The target was a bacterial HPt domain-containing protein, with this sequence: MNFKVLGDKLGLDEDEYRELVSLFLDTGRADYALLKTAFSAGDARQVARRAHTINGAAGNMGIVNVHELAKRIERAAAENQLDSVSADVETLRELFDDIAGCVHA

The starting design was an 84-residue minibinder: SHYPEYMAKIDWYKEKLKDDPDTDAAHAFLLFMYQLTFAAKKYLKDEEKKKEGEEILKKIKDYLEANKEKYKNHPLFNKLMKFA

In silico complex, binder last:
């Protein structure tokens, strides 16, 4: 991730954008934990709700890979196709870990 | 200018969340309002955009006050109250 470039697109300097990303990680990982619990329980409605929140937050911040993956999970959950997104749920965790690594680099 | 988009998205989130008791559903909106506090701070320093900055902060403050009990335990809510 290039925090200066992403911040510029939102009218934010790099430090402001980094602070926003830290808050995004805190809330996004909490939402992911709820999503994972719902996924393991087969609760498609809750998976869709949690994915929707992650989708919206990432979209607002221009974090395109998380935004598009969460949108795919949300859509599949809304269609009651949880079996089709097991790998995507795992990939979503990895994307959050990657972003956390970028913040600490 | 991003100002018209900011105002439209505030209104969109308010309508979307107005009847939702789940405070976690508001994470995206709370983050967006946090983003807008930075934008508003810059607007306040620009004489031609100062009024727009004041309107952004007023909308954030009015929403937070109207929903204070609902979000009082959300960590991001407390950070927002300091800026608005």
């Amino acid at each position: 991730m290039n925090f200066k470039v992403l911040g510029d697109k939102l009218g934010l300097d790099e430090d402001e954008y980094r602070e926003l990303v830290s808050l995004f990680l805190d809330t996004g990982r909490a939402d992911y934990a709820l999503l994972k619990t719902a996924f393991s329980a087969g609760d498609a409605r809750q998976v869709a709700r949690r994915a929707h929140t992650i989708n919206g937050a990432a979209g607002n911040m221009g974090i395109v890979n998380v935004h598009e993956l969460a949108k795919r999970i949300e859509r599949a959950a809304a269609e009651n196709q949880l079996d089709s997104v097991s790998a995507d749920v795992e990939t979503l965790r990895e994307l959050f870990d990657d972003i956390a690594g970028c913040v600490h680099a | 200018s991003h100002y018209p988009e900011y105002m439209a998205k505030i209104d969109w989130y308010k309508e979307k969340l107005k009847d939702d008791p789940d405070t976690d559903a508001a994470h995206a909106f709370l983050l967006f309002m946090y983003q807008l506090t930075f934008a508003a701070k810059k607007y306040l320093k620009d004489e031609e955009k100062k009024k727009e900055g004041e309107e952004i902060l007023k909308k954030i403050k009015d929403y937070l006050e109207a929903n204070k009990e609902k979000y009082k335990n959300h960590p991001l809510f407390n950070k927002l109250m300091k800026f608005a």

The site was mostly helical. Target L20, L23 and F24 formed a hydrophobic patch, with acidic E16 and E19 toward one end of the site and basic R49 and R50 toward the other. The binder laid helix 2 across this surface, while helix 1 reached target H52 and N60. All structures and outcomes here are computed predictions, and experiments might show something different.

## Trial 1: H27 and F38

The binder mutations H27->S and F38->K made the modelled interaction much weaker. H27 had hydrogen-bonded to target D31, and F38 had rested against target L12, E16 and E19. The variant could not be placed reliably. Losing either ring could have cost packing, and this trial did not separate them.

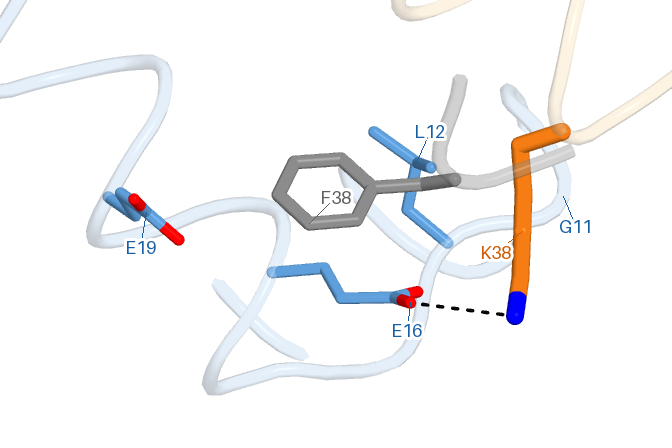
Binder F38->K, with the old side chain gray, the new one orange, and target G11, L12, E16 and E19 blue. Each close-up shows one of several predicted models, with close polar atoms joined by dashes; the text counts only contacts that most of the models share.

## Trial 2: A25 and Y34

A25->G with Y34->H came out behind in the prediction. Binder Y34 had hydrogen-bonded to target E19 and lain against E19, L20 and L23; histidine kept only L23. Position 25 hardly met the target either way, though glycine may have made the helix less stable.

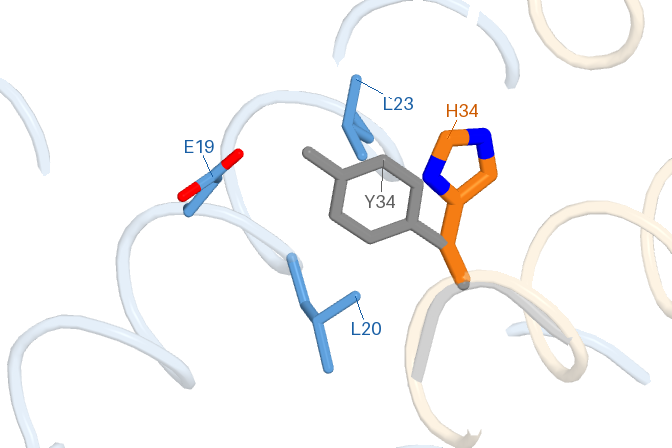
Binder Y34->H beside target E19, L20 and L23.

## Trial 3: A25

A25->E was computed to be strongly unfavorable. Where alanine had grazed target R49 and T53, glutamate hydrogen-bonded to target H52. However, binder K16 lost its hold on H52, and binder D20 lost its salt bridge to R49. The longer, charged side chain apparently disrupted more than it added.

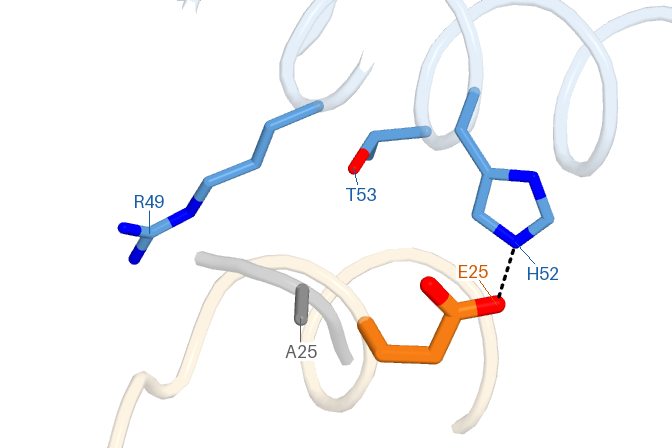
Binder A25->E near target R49, H52 and T53.

## Trial 4: Y13 and D24

With Y13->L and D24->W, the modelled interface deteriorated. Leucine could not keep the tyrosine's hydrogen bond to target N60. Tryptophan gave up the aspartate's salt bridge to target R50 and only brushed target T53. Both mutations replaced a polar contact with little packing, so either could have been responsible.

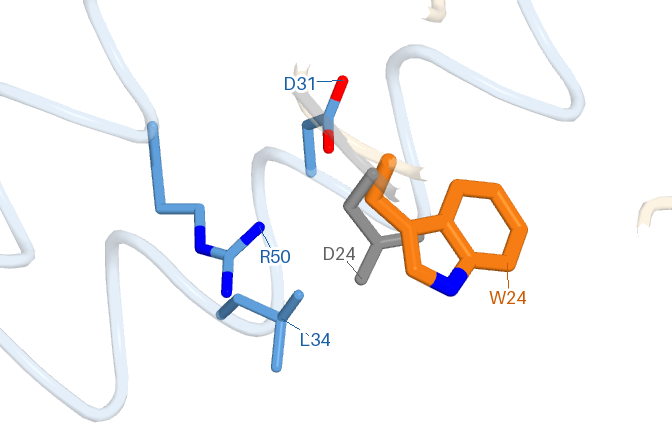
Binder D24->W with target D31, L34 and R50.

## Trial 5: F38

On its own, F38->N was predicted to weaken binding greatly, and no dependable complex emerged. A small polar amide presumably could not replace the broad face that phenylalanine offered to target L12 and the aliphatic stems of E16 and E19.

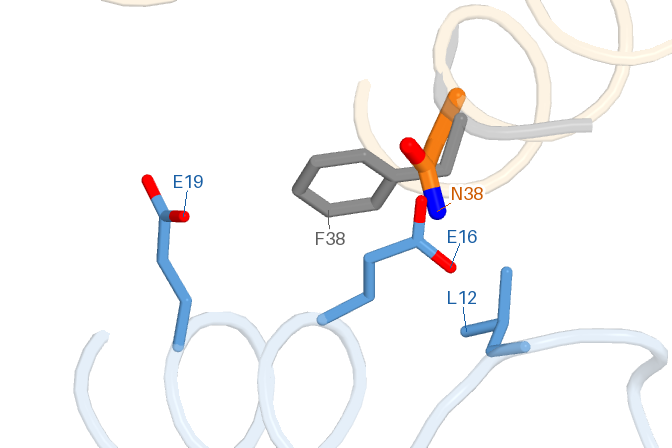
Binder F38->N, laid onto the incumbent's pose, with target L12, E16 and E19.

## Trial 6: K16 and Q35

The pair K16->Q and Q35->N came out far behind in the prediction. Binder position 16 lost its hydrogen bond and packing with target H52, while the shorter N35 still reached target L20. The H52 contact was the visible loss, but that did not establish it as the cause, and contacts gained elsewhere did not compensate.

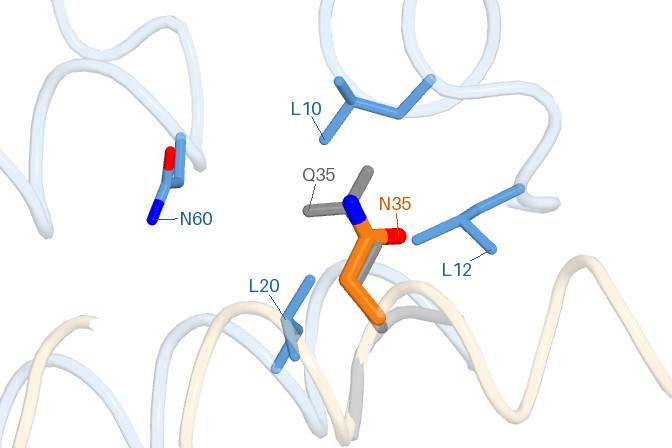
Binder Q35->N among target L10, L12, L20 and N60.

## Trial 7: A28

A28->Q left the modelled interaction much weaker. Alanine had sat against target A57; glutamine also touched target G56, while binder D20 lost its salt bridge to target R49. Such small target residues let a helix approach closely, so a long side chain may have disturbed its seating.

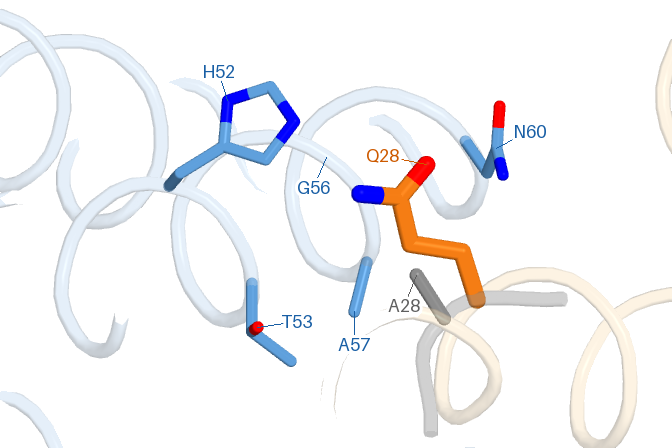
Binder A28->Q facing target H52, T53, G56, A57 and N60.

## Trial 8: D20 and F38

Combining D20->W with F38->S was computed to be highly unfavorable, and the binder's placement became uncertain. The mutations removed the carboxylate paired with target R49 and the ring covering target L12. Given trial 5, the missing ring might have been enough.

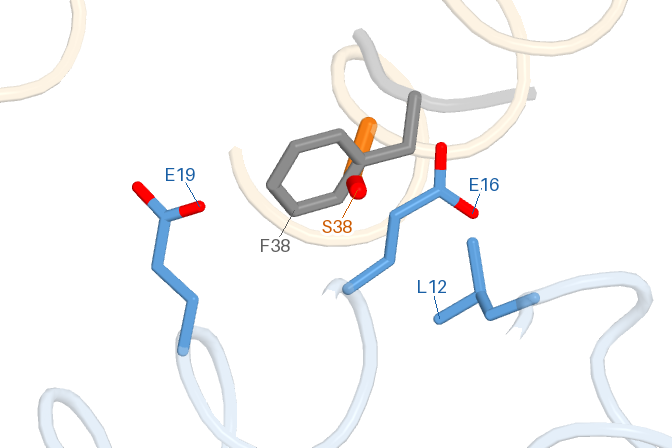
Binder F38->S beside target L12, E16 and E19.

## Trial 9: Q35

The modelled interface deteriorated sharply with Q35->V. Glutamine had leaned on target L20, and the variant gave no trustworthy pose for comparison. Valine is shorter, lacks the amide and is less suited to a helix, any of which could have mattered.

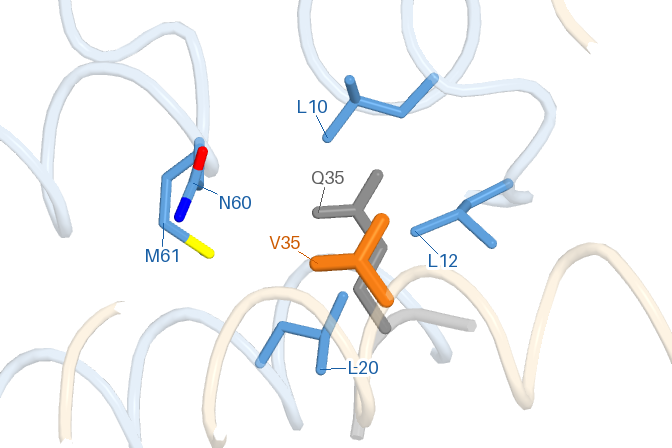
Binder Q35->V with target L10, L12, L20, N60 and M61.

## Trial 10: K42

K42->L was predicted to weaken binding substantially. Lysine had formed a salt bridge with target E16, which leucine cannot do, and the binder no longer settled convincingly. That charge pair may have anchored this end of helix 2.

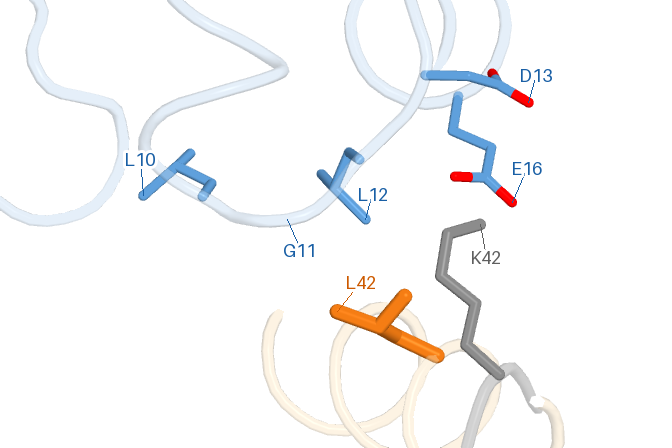
Binder K42->L near target L10, G11, L12, D13 and E16.

## Trial 11: K42

K42->M also fell far behind in the prediction, again without a reliable pose. Methionine retains much of lysine's length and flexibility, so this pointed more directly to a need for the charged amino group opposite target E16.

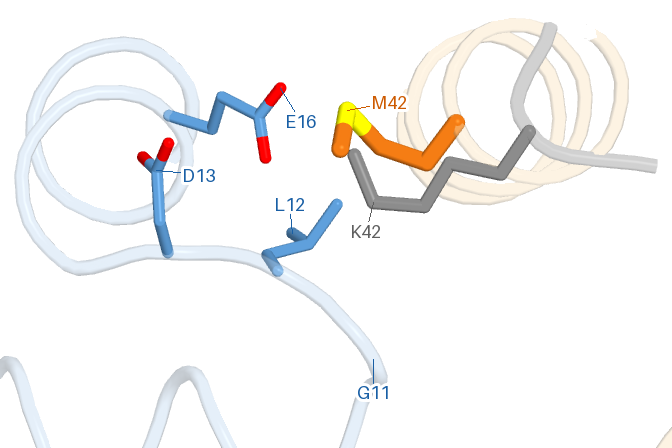
Binder K42->M near target G11, L12, D13 and E16.

## Trial 12: L31

With L31->F, the modelled interaction became far weaker. Leucine had nestled against target L20, L23 and F24. The variant's geometry was too uncertain to interpret, but a larger, rigid ring probably fitted this patch poorly despite being hydrophobic.

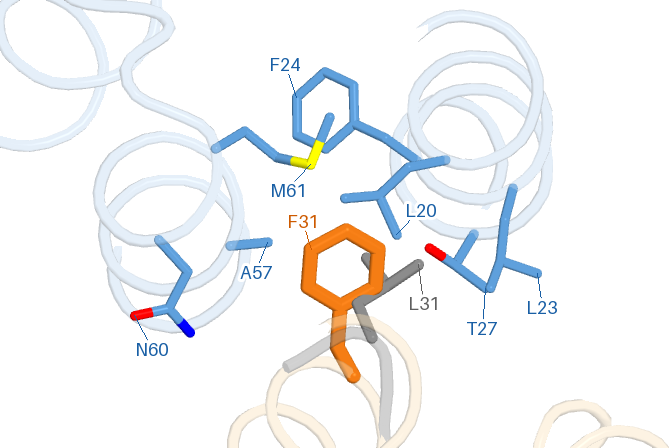
Binder L31->F amid target L20, L23, F24, A57 and M61.

## Trial 13: D22

D22->K was predicted to strengthen binding, and this variant replaced the starting design as the incumbent. Aspartate had formed salt bridges with target R49 and R50; lysine instead lay along R49 and hydrogen-bonded to it through the binder backbone. Binder H2 gained contacts with target D8, K9 and G11, while binder K16 and D20 let go of target H52 and R49.

Charge alone would have argued against this mutation. The distant changes suggested that the binder had shifted its seating, though they did not fully explain the gain.

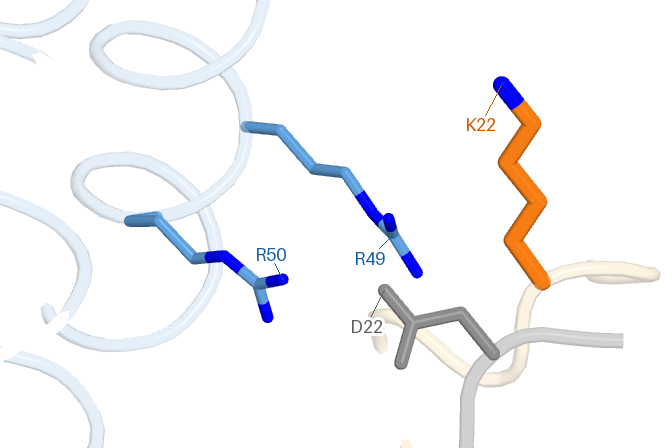
Binder D22->K beside target R49 and R50.

## Trial 14: Y13

Made on the K22 incumbent, Y13->S was computed to be very unfavorable and yielded no credible pose. In the starting design, tyrosine had hydrogen-bonded to target N60. Serine also carries a hydroxyl, but probably lacked the reach.

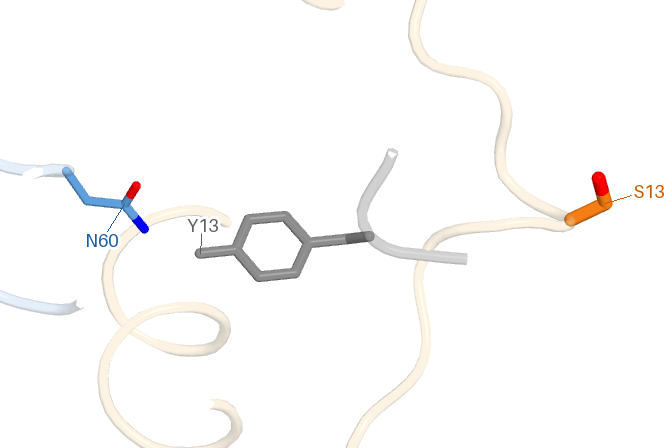
Binder Y13->S, laid onto the incumbent's pose, with target N60.

## Trial 15: D24 and Q35

D24->E together with Q35->L made the modelled interface deteriorate markedly. Binder E24 kept the incumbent's salt bridge to target R49 and backbone hydrogen bond to target T53. Binder Q35 had by now been hydrogen-bonding to the backbone of target L10, whereas leucine offered only packing against target L10 and L20. The missing amide was a plausible cause, though not an isolated one.

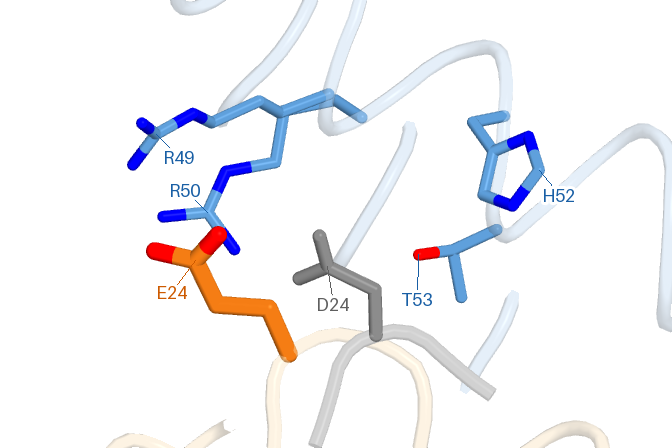
Binder D24->E with target R49, R50, H52 and T53.

## Trial 16: L31 and Q35

L31->I plus Q35->R finished far behind the incumbent in the prediction. Isoleucine kept target L23, F24 and M61 but lost L20 and A57. Arginine hydrogen-bonded to the target backbone at N60 instead of L10. Poorer packing, the redirected bond or both could have accounted for the result.

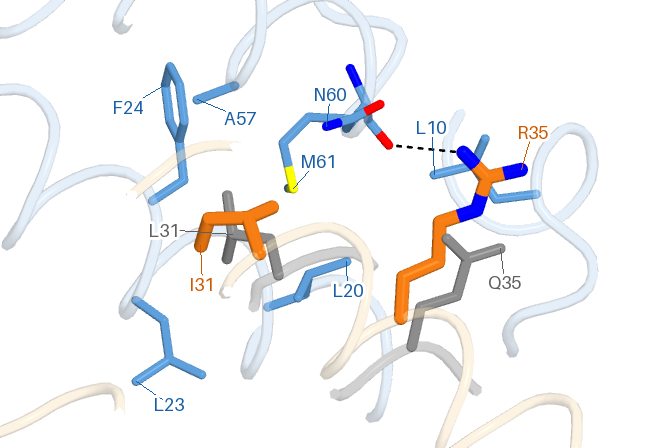
Binder L31->I and Q35->R with target L10, L20, L23, F24, A57, N60 and M61.

## Trial 17: A28

A28->P left predicted binding about unchanged, and the incumbent stayed. Proline kept the contact with target G56 and the backbone hydrogen bond to target N60, and added packing against target T53 and A57. Binder H27 regained its hydrogen bond to target D31, but binder D24 approached that same acid and binder H2 lost its contacts. Gains and losses may have cancelled.

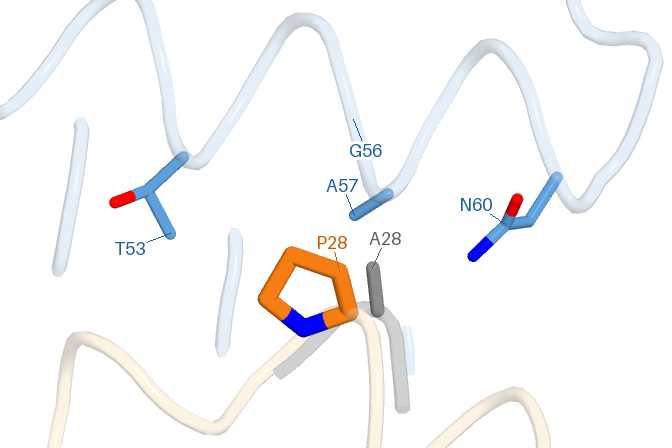
Binder A28->P facing target T53, G56, A57 and N60.

## Trial 18: A28 and A39

With A28->P and A39->I together, the modelled interface improved, and both mutations joined K22 in the incumbent. Proline made the same contacts as in trial 17. Binder A39 had skimmed target L12, and isoleucine extended that light touch to target L10 and G11, while binder K16 recovered its hydrogen bond to target H52.

Since proline alone had been neutral, the comparison pointed to isoleucine, at least alongside proline. Its own contacts were too slight to explain why.

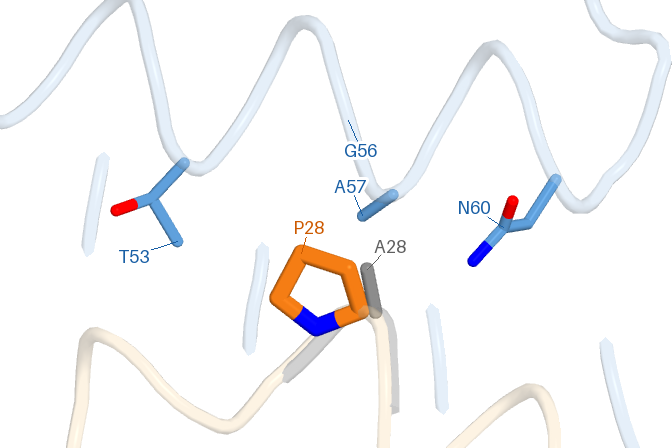
Binder A28->P with target T53, G56, A57 and N60.

## The resulting design

The best design overall came from trial 18. It carried D22->K, A28->P and A39->I, and came out far ahead of the start in the prediction, with a confidently modelled interface.

Its sequence was: SHYPEYMAKIDWYKEKLKDDPKTDAAHPFLLFMYQLTFIAKKYLKDEEKKKEGEEILKKIKDYLEANKEKYKNHPLFNKLMKFA

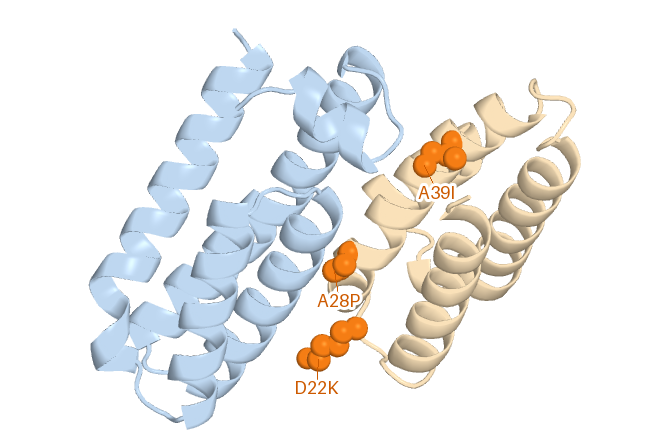
The whole final complex, with the target pale blue, the binder pale orange, and side chains that differ from the start as orange spheres.

## What this target wants from a binder

The predictions favored an interface carried by binder helix 2, with closely fitted hydrophobic side chains flanked by polar anchors. Binder L31 suited the patch at target L23 and F24, binder Y34 combined packing with a hydrogen bond to target E19, and binder F38 supplied a ring over target L12. Around these, the preferred residues were glutamine at 35 near the backbone of target L10, lysine at 42 opposite target E16, and tyrosine at 13 reaching target N60. Binder H27 retained its bond to target D31, though it was never tested alone.

The predictions also favored compact alanine or proline at binder position 28, alanine at 25, lysine over aspartate at 22, and isoleucine at 39 alongside P28. They argued against small or polar replacements for F38, a neutral side chain at 42, a ring at 31, shortening Y13 or Q35, and long polar side chains at 25 or 28. An added contact was not enough by itself, since a mutation could also disturb contacts elsewhere in the modelled interface.